# Substitutions in a minibinder against a Bacteroidota four-helix bundle protein

The target is a four-helix bundle protein from Bacteroidota, or possibly one domain of it.

Target sequence: MERMLRHNFKNLRIWQKSMDLVDLIYAYTDDLPIEERYNLISQINRSVCSVPSNIAEGSGKRTSLHFGEFLTTALTSSFELDTQLLICKRRCYGSSKKLEECLELLAEVQKMIFAFREYILNNEIRTQNLNS

Starting binder sequence: SISVEEARRQIAELLERARRAGNDFEELGRALRELLRLIASLRRSDSPELRAVGEQGLREVDAEWVYPQ

A model of the two together, with the target as the first chain:
Amino acid sequence: MERMLRHNFKNLRIWQKSMDLVDLIYAYTDDLPIEERYNLISQINRSVCSVPSNIAEGSGKRTSLHFGEFLTTALTSSFELDTQLLICKRRCYGSSKKLEECLELLAEVQKMIFAFREYILNNEIRTQNLNS
Amino acid sequence: SISVEEARRQIAELLERARRAGNDFEELGRALRELLRLIASLRRSDSPELRAVGEQGLREVDAEWVYPQ
Repeated sequence: MERMLRHNFKNLRIWQKSMDLVDLIYAYTDDLPIEERYNLISQINRSVCSVPSNIAEGSGKRTSLHFGEFLTTALTSSFELDTQLLICKRRCYGSSKKLEECLELLAEVQKMIFAFREYILNNEIRTQNLNS
Repeated sequence: SISVEEARRQIAELLERARRAGNDFEELGRALRELLRLIASLRRSDSPELRAVGEQGLREVDAEWVYPQ
């Protein structure tokens, strides 16, 4: 069976952890200054939601290469989010405790997406699997 | 060719190296690529014992980064 065709994205650690990240980020951004509603808050919430969304969309693609492209997009969205959270840190916005929890989980999610992408794009492992 | 025990040791070392890398993506990438290369090589081996070591290594990668257990 094709490994990509058997993927239920809700069973992937990267999706589950990124959904946990969405929850933490919204809890953090709920306390940000209202003046940022259509700026940093909007950008942060969009960036964090893009992470699990791209994982899910990529998991539906027929090839590991296409899945990898969406994982790259998920990872680059996480870098945008990282920058936006560091801007919030420099501005002393919101709860510093919640922000550090977000940054910690974000770092874990980034590592897991990176590792998973390395795994699915390894041609030697992919061609040896019974997924073809 | 590599012995079964040496293959197991190298997989364990590379897994630990990847865990220690954290978000040093250059180091994480090097460890993972080396690990996956070794696993692929073992899975191509003429030795059923070495192939089994490669299969177990792949299961450990799945458990660590792919599927919750």

All structures and changes in binding described here come from prediction, not experiment.

## Design 1

The binder receives arginine in place of both Leu36 and Glu64. Leu36, in helix 2, rests against target Tyr119, Asn122 and Ile125, while Glu64, in helix 3, only grazes target Arg13.

The design ranks far below the starting binder, which remains the incumbent. No reliable binding arrangement is predicted. A long, charged side chain may suit the partly hydrophobic site of Leu36 poorly, and Arg64 could repel target Arg13.

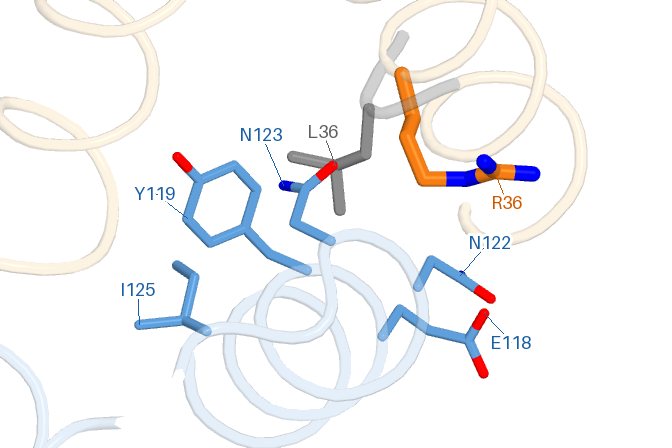
Arginine (orange) replaces binder Leu36 (gray), with target residues in blue, including Tyr119, Asn122 and Ile125. Dashes in these pictures mark polar contacts in a single prediction; some don't hold up in repeat predictions, and the text doesn't count them.

## Design 2

Leucine goes in place of Phe25, and phenylalanine in place of Gln69. Phe25, in helix 2, lies against target Phe79, Gln110 and Phe114. The terminal Gln69 makes only marginal contact with target Arg13.

This pair also ranks much lower, and the binder cannot be placed with confidence. Losing an aromatic ring beside the target's phenylalanines is a plausible cause, though the terminal substitution may contribute.

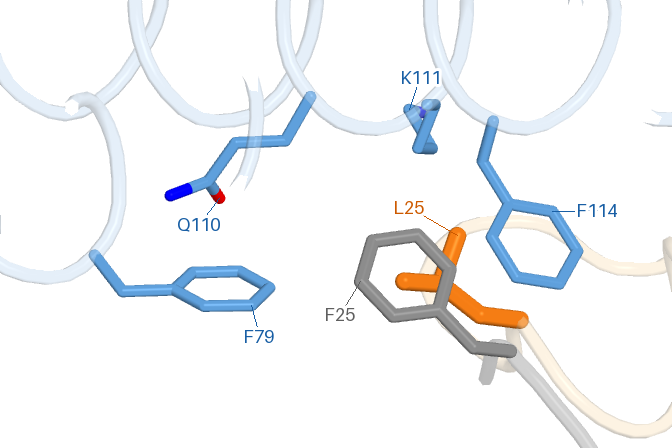
Leucine in place of binder Phe25, with target Phe79, Gln110 and Phe114.

## Design 3

This design has phenylalanine in place of Leu58 and lysine in place of Tyr67. From helix 3, Leu58 contacts target Tyr119 and Ile125. Tyr67, in the binder's tail, leans on target Leu12.

The ranking falls steeply, and the modelled complex is too uncertain to interpret. Phenylalanine may be too bulky at position 58, and lysine may be unwelcome near target Arg3 and Arg13.

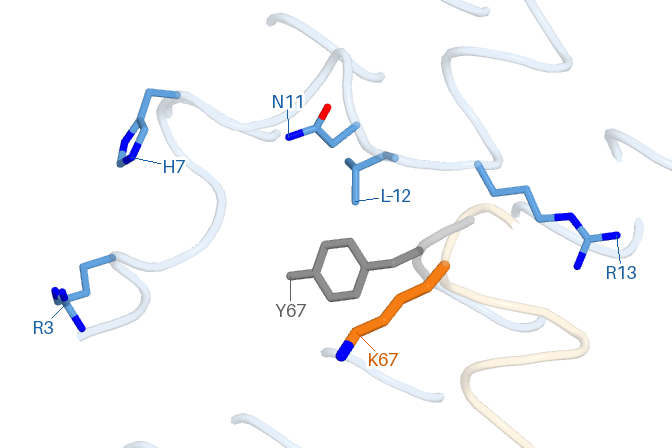
Lysine in place of binder Tyr67, with target Arg3, Leu12 and Arg13.

## Design 4

Leucine is put in place of Arg33, and phenylalanine in place of Tyr67. Arg33, in helix 2, forms a salt bridge with target Glu118, and Tyr67 contacts target Leu12.

The result ranks far lower, again without a dependable position for the binder. Leucine cannot form the salt bridge, which seems a greater loss than the tyrosine hydroxyl, but the two effects are not separated.

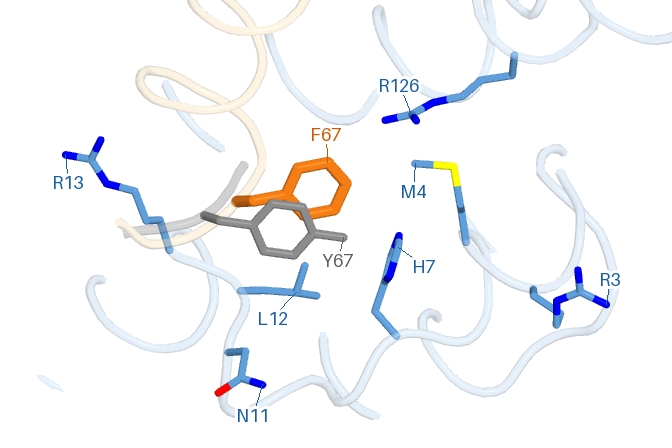
Phenylalanine in place of binder Tyr67, with target Asn11, Leu12 and Arg13.

## Design 5

The substitutions are tyrosine in place of Phe25 and lysine in place of Arg33. The original residues contact the target's Phe79 and Phe114 patch and its Glu118, respectively.

Although both changes are conservative, the design ranks much lower and yields no trustworthy complex. The added hydroxyl may fit the hydrophobic patch poorly, or lysine may fail to reproduce arginine's salt bridge geometry.

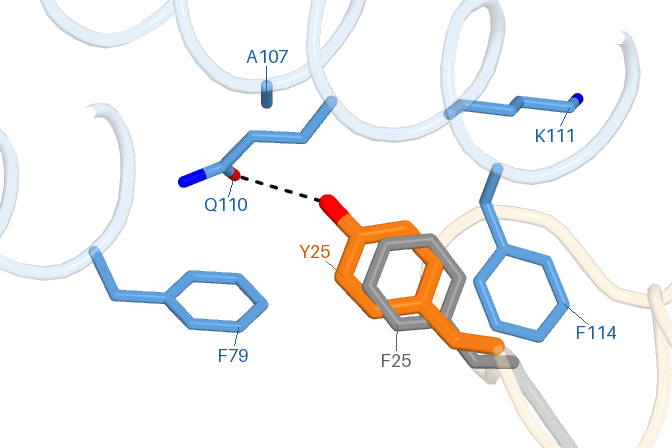
Tyrosine in place of binder Phe25, with target Phe79, Gln110 and Phe114.

## Design 6

Here the binder carries glutamate in place of Asp62 and aspartate in place of Tyr67. Asp62, in helix 3, forms a salt bridge with target Arg3 and a hydrogen bond with target Tyr119. Tyr67 sits against target Leu12.

The design ranks higher and becomes the incumbent. Glu62 keeps the hydrogen bond and also lies against Tyr119, but lacks the salt bridge. Asp67 only brushes target Asn11 and Arg13. Binder Leu58 and Val61 lose contact with Tyr119, and binder Val66 loses its backbone hydrogen bond with Arg13. With so much lost, the contacts do not readily explain the gain, although a more acidic tail may complement this basic part of the target.

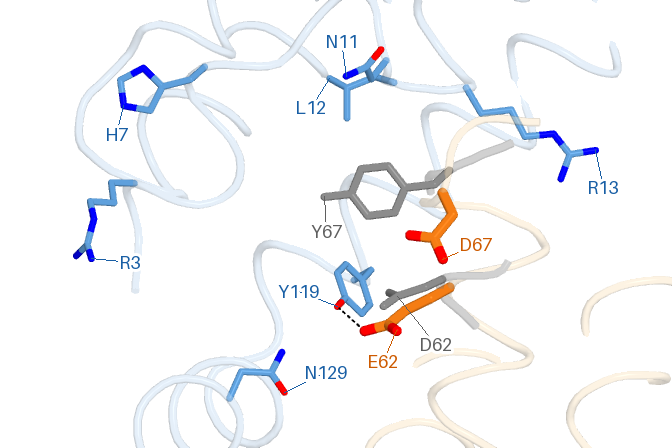
Aspartate in place of binder Tyr67 and glutamate in place of Asp62, with target Arg3, Asn11, Arg13 and Tyr119.

## Design 7

Glutamate is introduced in place of Arg19, and phenylalanine in place of Trp65. Arg19, in helix 1, hydrogen bonds through its backbone to target Lys111. Trp65, in helix 3, contacts target Met112 and Ala115.

The ranking rises, and both substitutions are carried forward. Glu19 forms a salt bridge with Lys111, while Phe65 keeps the contact with Ala115 but not Met112. Reversing the charge beside a lysine probably helps, though the smaller ring may also fit better.

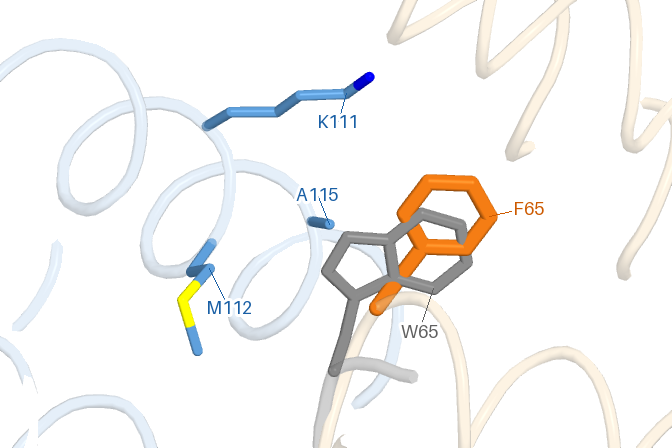
Phenylalanine in place of binder Trp65, with target Lys111, Met112 and Ala115.

## Design 8

This design uses phenylalanine in place of Asn23 and serine in place of Asp46, both in loops. Asn23 rests on target Ala107 and hydrogen bonds to its backbone and to target Gln110. Asp46 has no persistent target contact.

It ranks far below the incumbent. Phe23 still touches Ala107, and Ser46 makes no lasting contact. The likely cost is the loss of asparagine's hydrogen bonds, which a phenyl ring cannot supply.

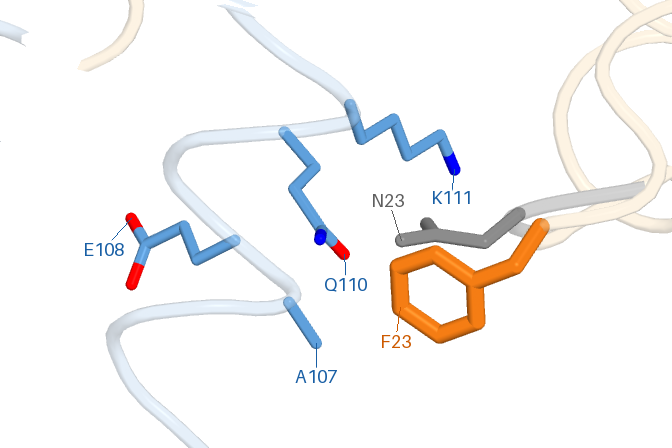
Phenylalanine in place of binder Asn23, with target Ala107 and Gln110.

## Design 9

Leucine is used in place of both Ile11, in helix 1, and Glu34, in helix 2. Neither original residue consistently touches the target.

The design ranks higher and takes over as the incumbent. The leucines also stay clear of the target, but the backbone of binder Val66 gains a hydrogen bond to target Arg13. Any benefit is presumably indirect. Leucine favors helices and could steady the binder's fold, but the contacts do not establish this.

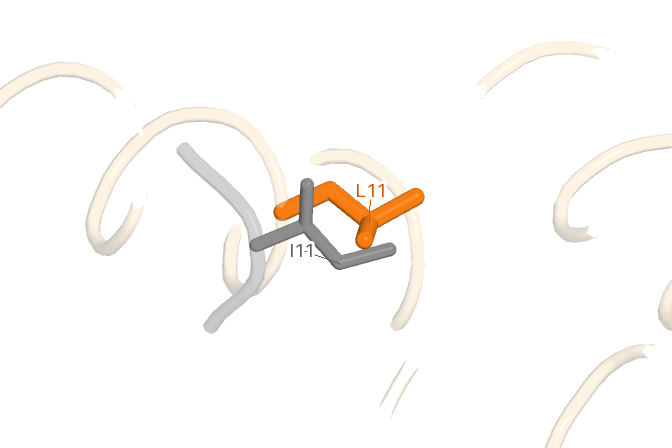
Leucine in place of binder Ile11, with no target residue near enough to be drawn.

## Design 10

The binder takes aspartate in place of Glu19 and tyrosine in place of Leu28. In the incumbent, Glu19 is modelled with a backbone hydrogen bond to target Lys111. Leu28, in helix 2, lies against target Lys111 and Phe114.

The pair ranks much lower. Asp19 has no stable target contact, while Tyr28 keeps the leucine's partners and reaches target Ala115. Binder Asn23 loses its hydrogen bond to the backbone of target Ala107. The larger ring may displace this end of the binder, and aspartate may be too short to engage Lys111.

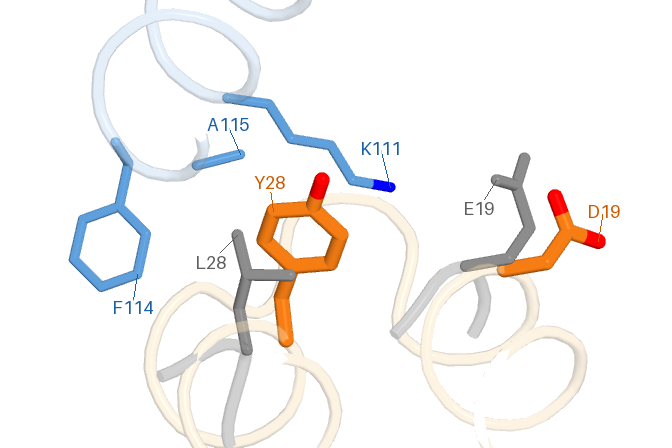
Tyrosine in place of binder Leu28 and aspartate in place of Glu19, with target Lys111, Phe114 and Ala115.

## Design 11

Helix 2 receives glutamine in place of Leu32 and serine in place of Leu36. Leu32 contacts target Ala115 and Glu118, and Leu36 contacts target Tyr119, Asn122 and Ile125.

A large drop in rank follows. Gln32 retains the same neighbors, but Ser36 only skims target Asn122 and Asn123. Binder Ala40 and Arg43 lose their hydrogen bonds to target Gln128. Polar side chains probably cannot replace the hydrophobic surface at the center of this helix, even though binder Glu19 regains its salt bridge with target Lys111.

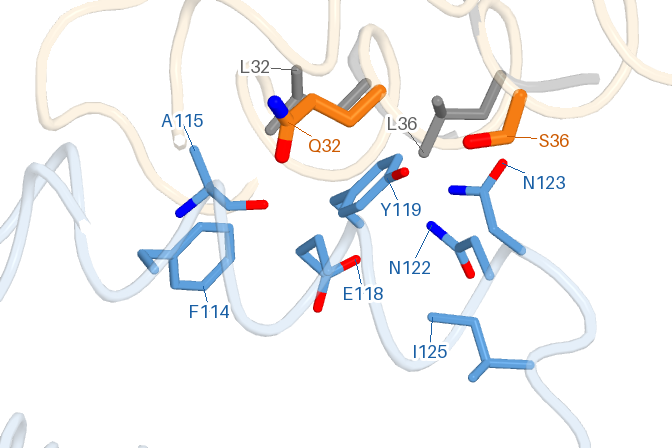
Glutamine in place of binder Leu32 and serine in place of Leu36, with target Ala115, Glu118, Tyr119, Asn122 and Ile125.

## Design 12

This design has proline in place of Arg43 and leucine in place of Val66. Arg43, late in helix 2, lies along target Gln128 and hydrogen bonds to it. Val66, in the tail, touches target Leu5 and bonds through its backbone to target Arg13.

The design ranks lower, and the binder shifts on the target. Pro43 makes no sustained contact, and Leu66 sits against target Ala115, Phe116 and Tyr119. Binder Leu36 loses target Ile125, and binder Arg44 comes close to the like-charged target Arg126. Proline may distort the helix, or the larger leucine may reposition the tail.

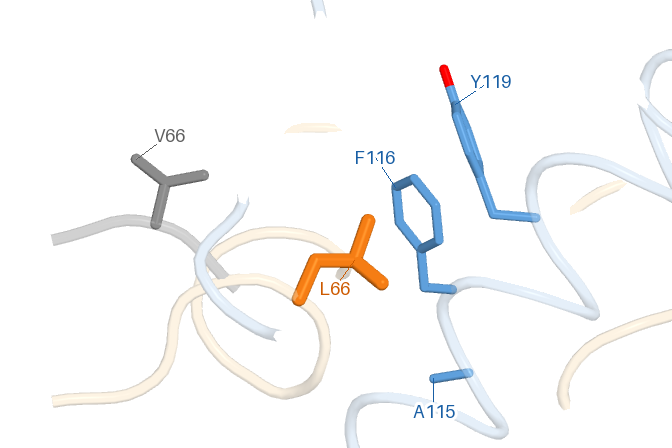
Leucine in place of binder Val66, with target Ala115, Phe116 and Tyr119 and the old binder overlaid on the new pose.

## Design 13

Phenylalanine goes in place of Asn23, this time with aspartate in place of Ala40. Asn23 hydrogen bonds to target Ala107 and Gln110. Ala40, in helix 2, touches target Glu124 and bonds through its backbone to target Gln128.

The ranking is far lower. Phe23 contacts target Ala107, Glu108 and Lys111 without hydrogen bonding. Asp40 gains a hydrogen bond to target Asn122 and a salt bridge with target Arg126, but binder Phe25 loses target Phe79 and binder Leu36 loses target Ile125. As in design 8, the missing asparagine is a likely cause, though Asp40 may add to the disruption.

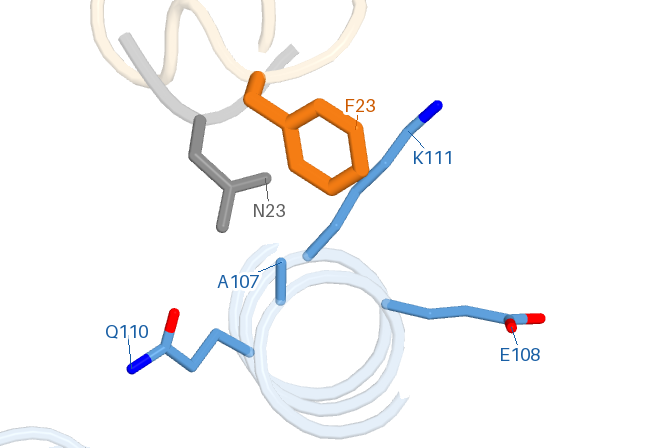
Phenylalanine in place of binder Asn23, with target Ala107, Glu108, Gln110 and Lys111.

## Design 14

The substitutions are glutamate in place of Asn23 and leucine in place of Arg43. Asn23 hydrogen bonds to target Ala107 and Gln110, and Arg43 to target Gln128.

This combination ranks much lower too. Glu23 touches Ala107 and Leu43 touches Gln128, but neither forms a hydrogen bond. Unlike asparagine, glutamate cannot donate a side-chain hydrogen bond to a backbone carbonyl, which may explain why polarity alone seems insufficient at position 23.

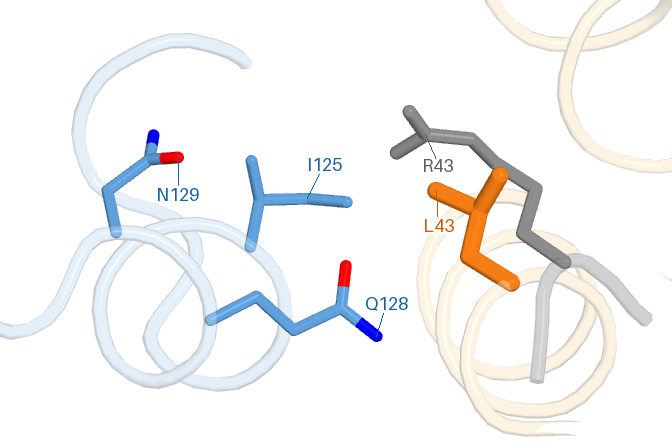
Leucine in place of binder Arg43, with target Ile125, Gln128 and Asn129.

## Design 15

Leucine in place of Arg43 is now paired with glutamine in place of Glu62. Arg43 touches and hydrogen bonds to target Gln128, and Glu62 does the same with target Tyr119.

The design ranks about level with the incumbent, which is retained. Leu43 has no regular target contact, while Gln62 preserves both interactions with Tyr119. Neither original charge appears essential, which points to position 23 as the main problem in design 14.

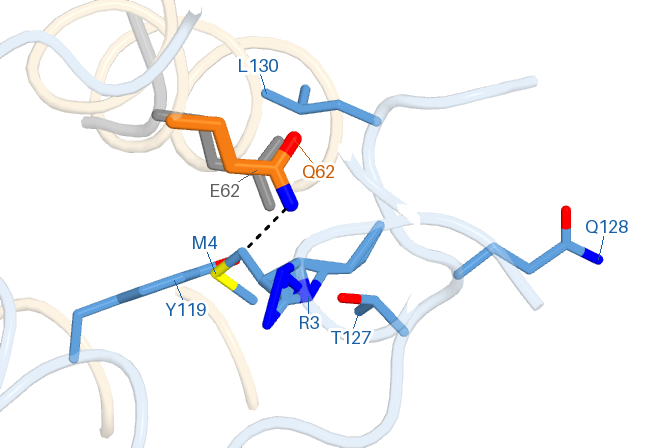
Glutamine in place of binder Glu62, with target Arg3, Tyr119 and Gln128.

## Design 16

The binder has glycine in place of Ala40 and isoleucine in place of Glu62. Ala40 contacts target Glu124 and Gln128, and Glu62 touches and hydrogen bonds to target Tyr119.

The ranking is essentially unchanged, and the incumbent stays. Gly40 only grazes target Glu124, Ile125 and Gln128. Ile62 lies against Tyr119 without a hydrogen bond. Binder Ala63 and Phe65 lose backbone hydrogen bonds to target Arg13, while binder Val66 gains contact with target Phe116 and Tyr119. Nonpolar contact may make up for the lost polar interactions.

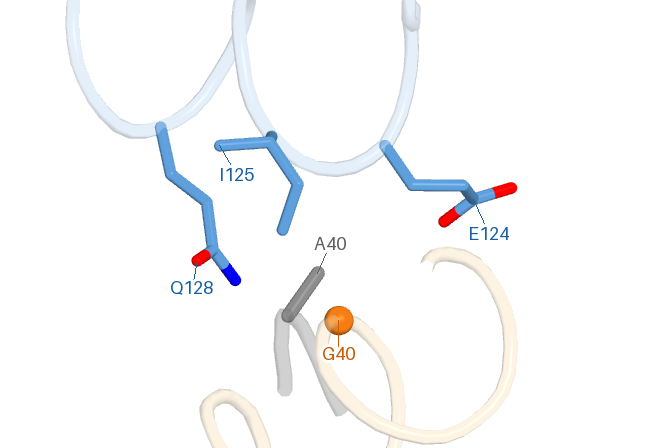
Glycine in place of binder Ala40, with target Glu124, Ile125 and Gln128.

## The final binder and what the target favors

Design 9 is the best overall. It ranks far above the starting binder, and its interface is predicted with confidence. It carries Glu62 and Asp67 from design 6, Glu19 and Phe65 from design 7, and its own Leu11 and Leu34.

Final binder sequence: SISVEEARRQLAELLERAERAGNDFEELGRALRLLLRLIASLRRSDSPELRAVGEQGLREVEAEFVDPQ

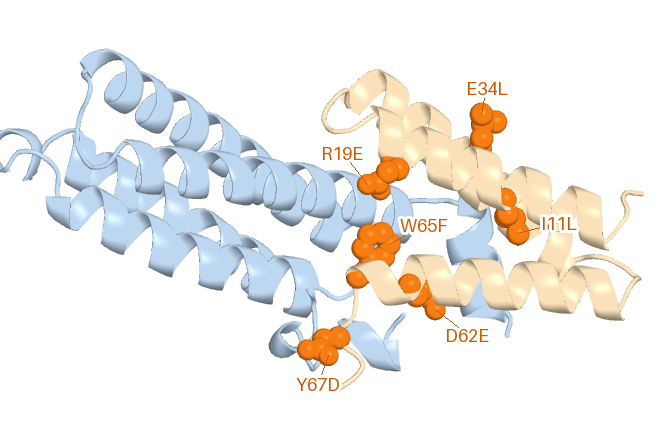
The final complex, with the target in pale blue, the binder in pale orange and side chains that differ from the start as orange spheres.

Because substitutions came in pairs, the preferences at single positions are inferences. The predictions favor a hydrophobic face on binder helix 2, with Phe25 against target Phe79 and Phe114, and leucines at 28, 32 and 36 along the target surface from Lys111 to Ile125. They also favor asparagine at 23, hydrogen bonding to target Ala107 and Gln110, and arginine at 33, paired with target Glu118. Every design that alters one of these residues ranks far lower, even when the change is conservative.

Around this core, the predictions favor acidic residues near the target's basic ones: binder Glu19 near Lys111 and binder Asp67 near Arg13. In the final model, Asp67 hydrogen bonds to target Asn11 and Gln16. Binder Phe65 lies against target Ala115, Phe116 and Tyr119, and the binder backbone at 63, 65 and 66 bonds to target Arg13. Position 62 appears to accept glutamate, glutamine or isoleucine against target Tyr119, while position 40 tolerates glycine and position 43 leucine.

The predictions argue against polar or charged replacements for the central leucines, aromatic bulk at 28 or 58, proline in helix 2 and loss of the hydrogen bonds at 23. New contacts elsewhere do not appear to compensate for disturbing the core.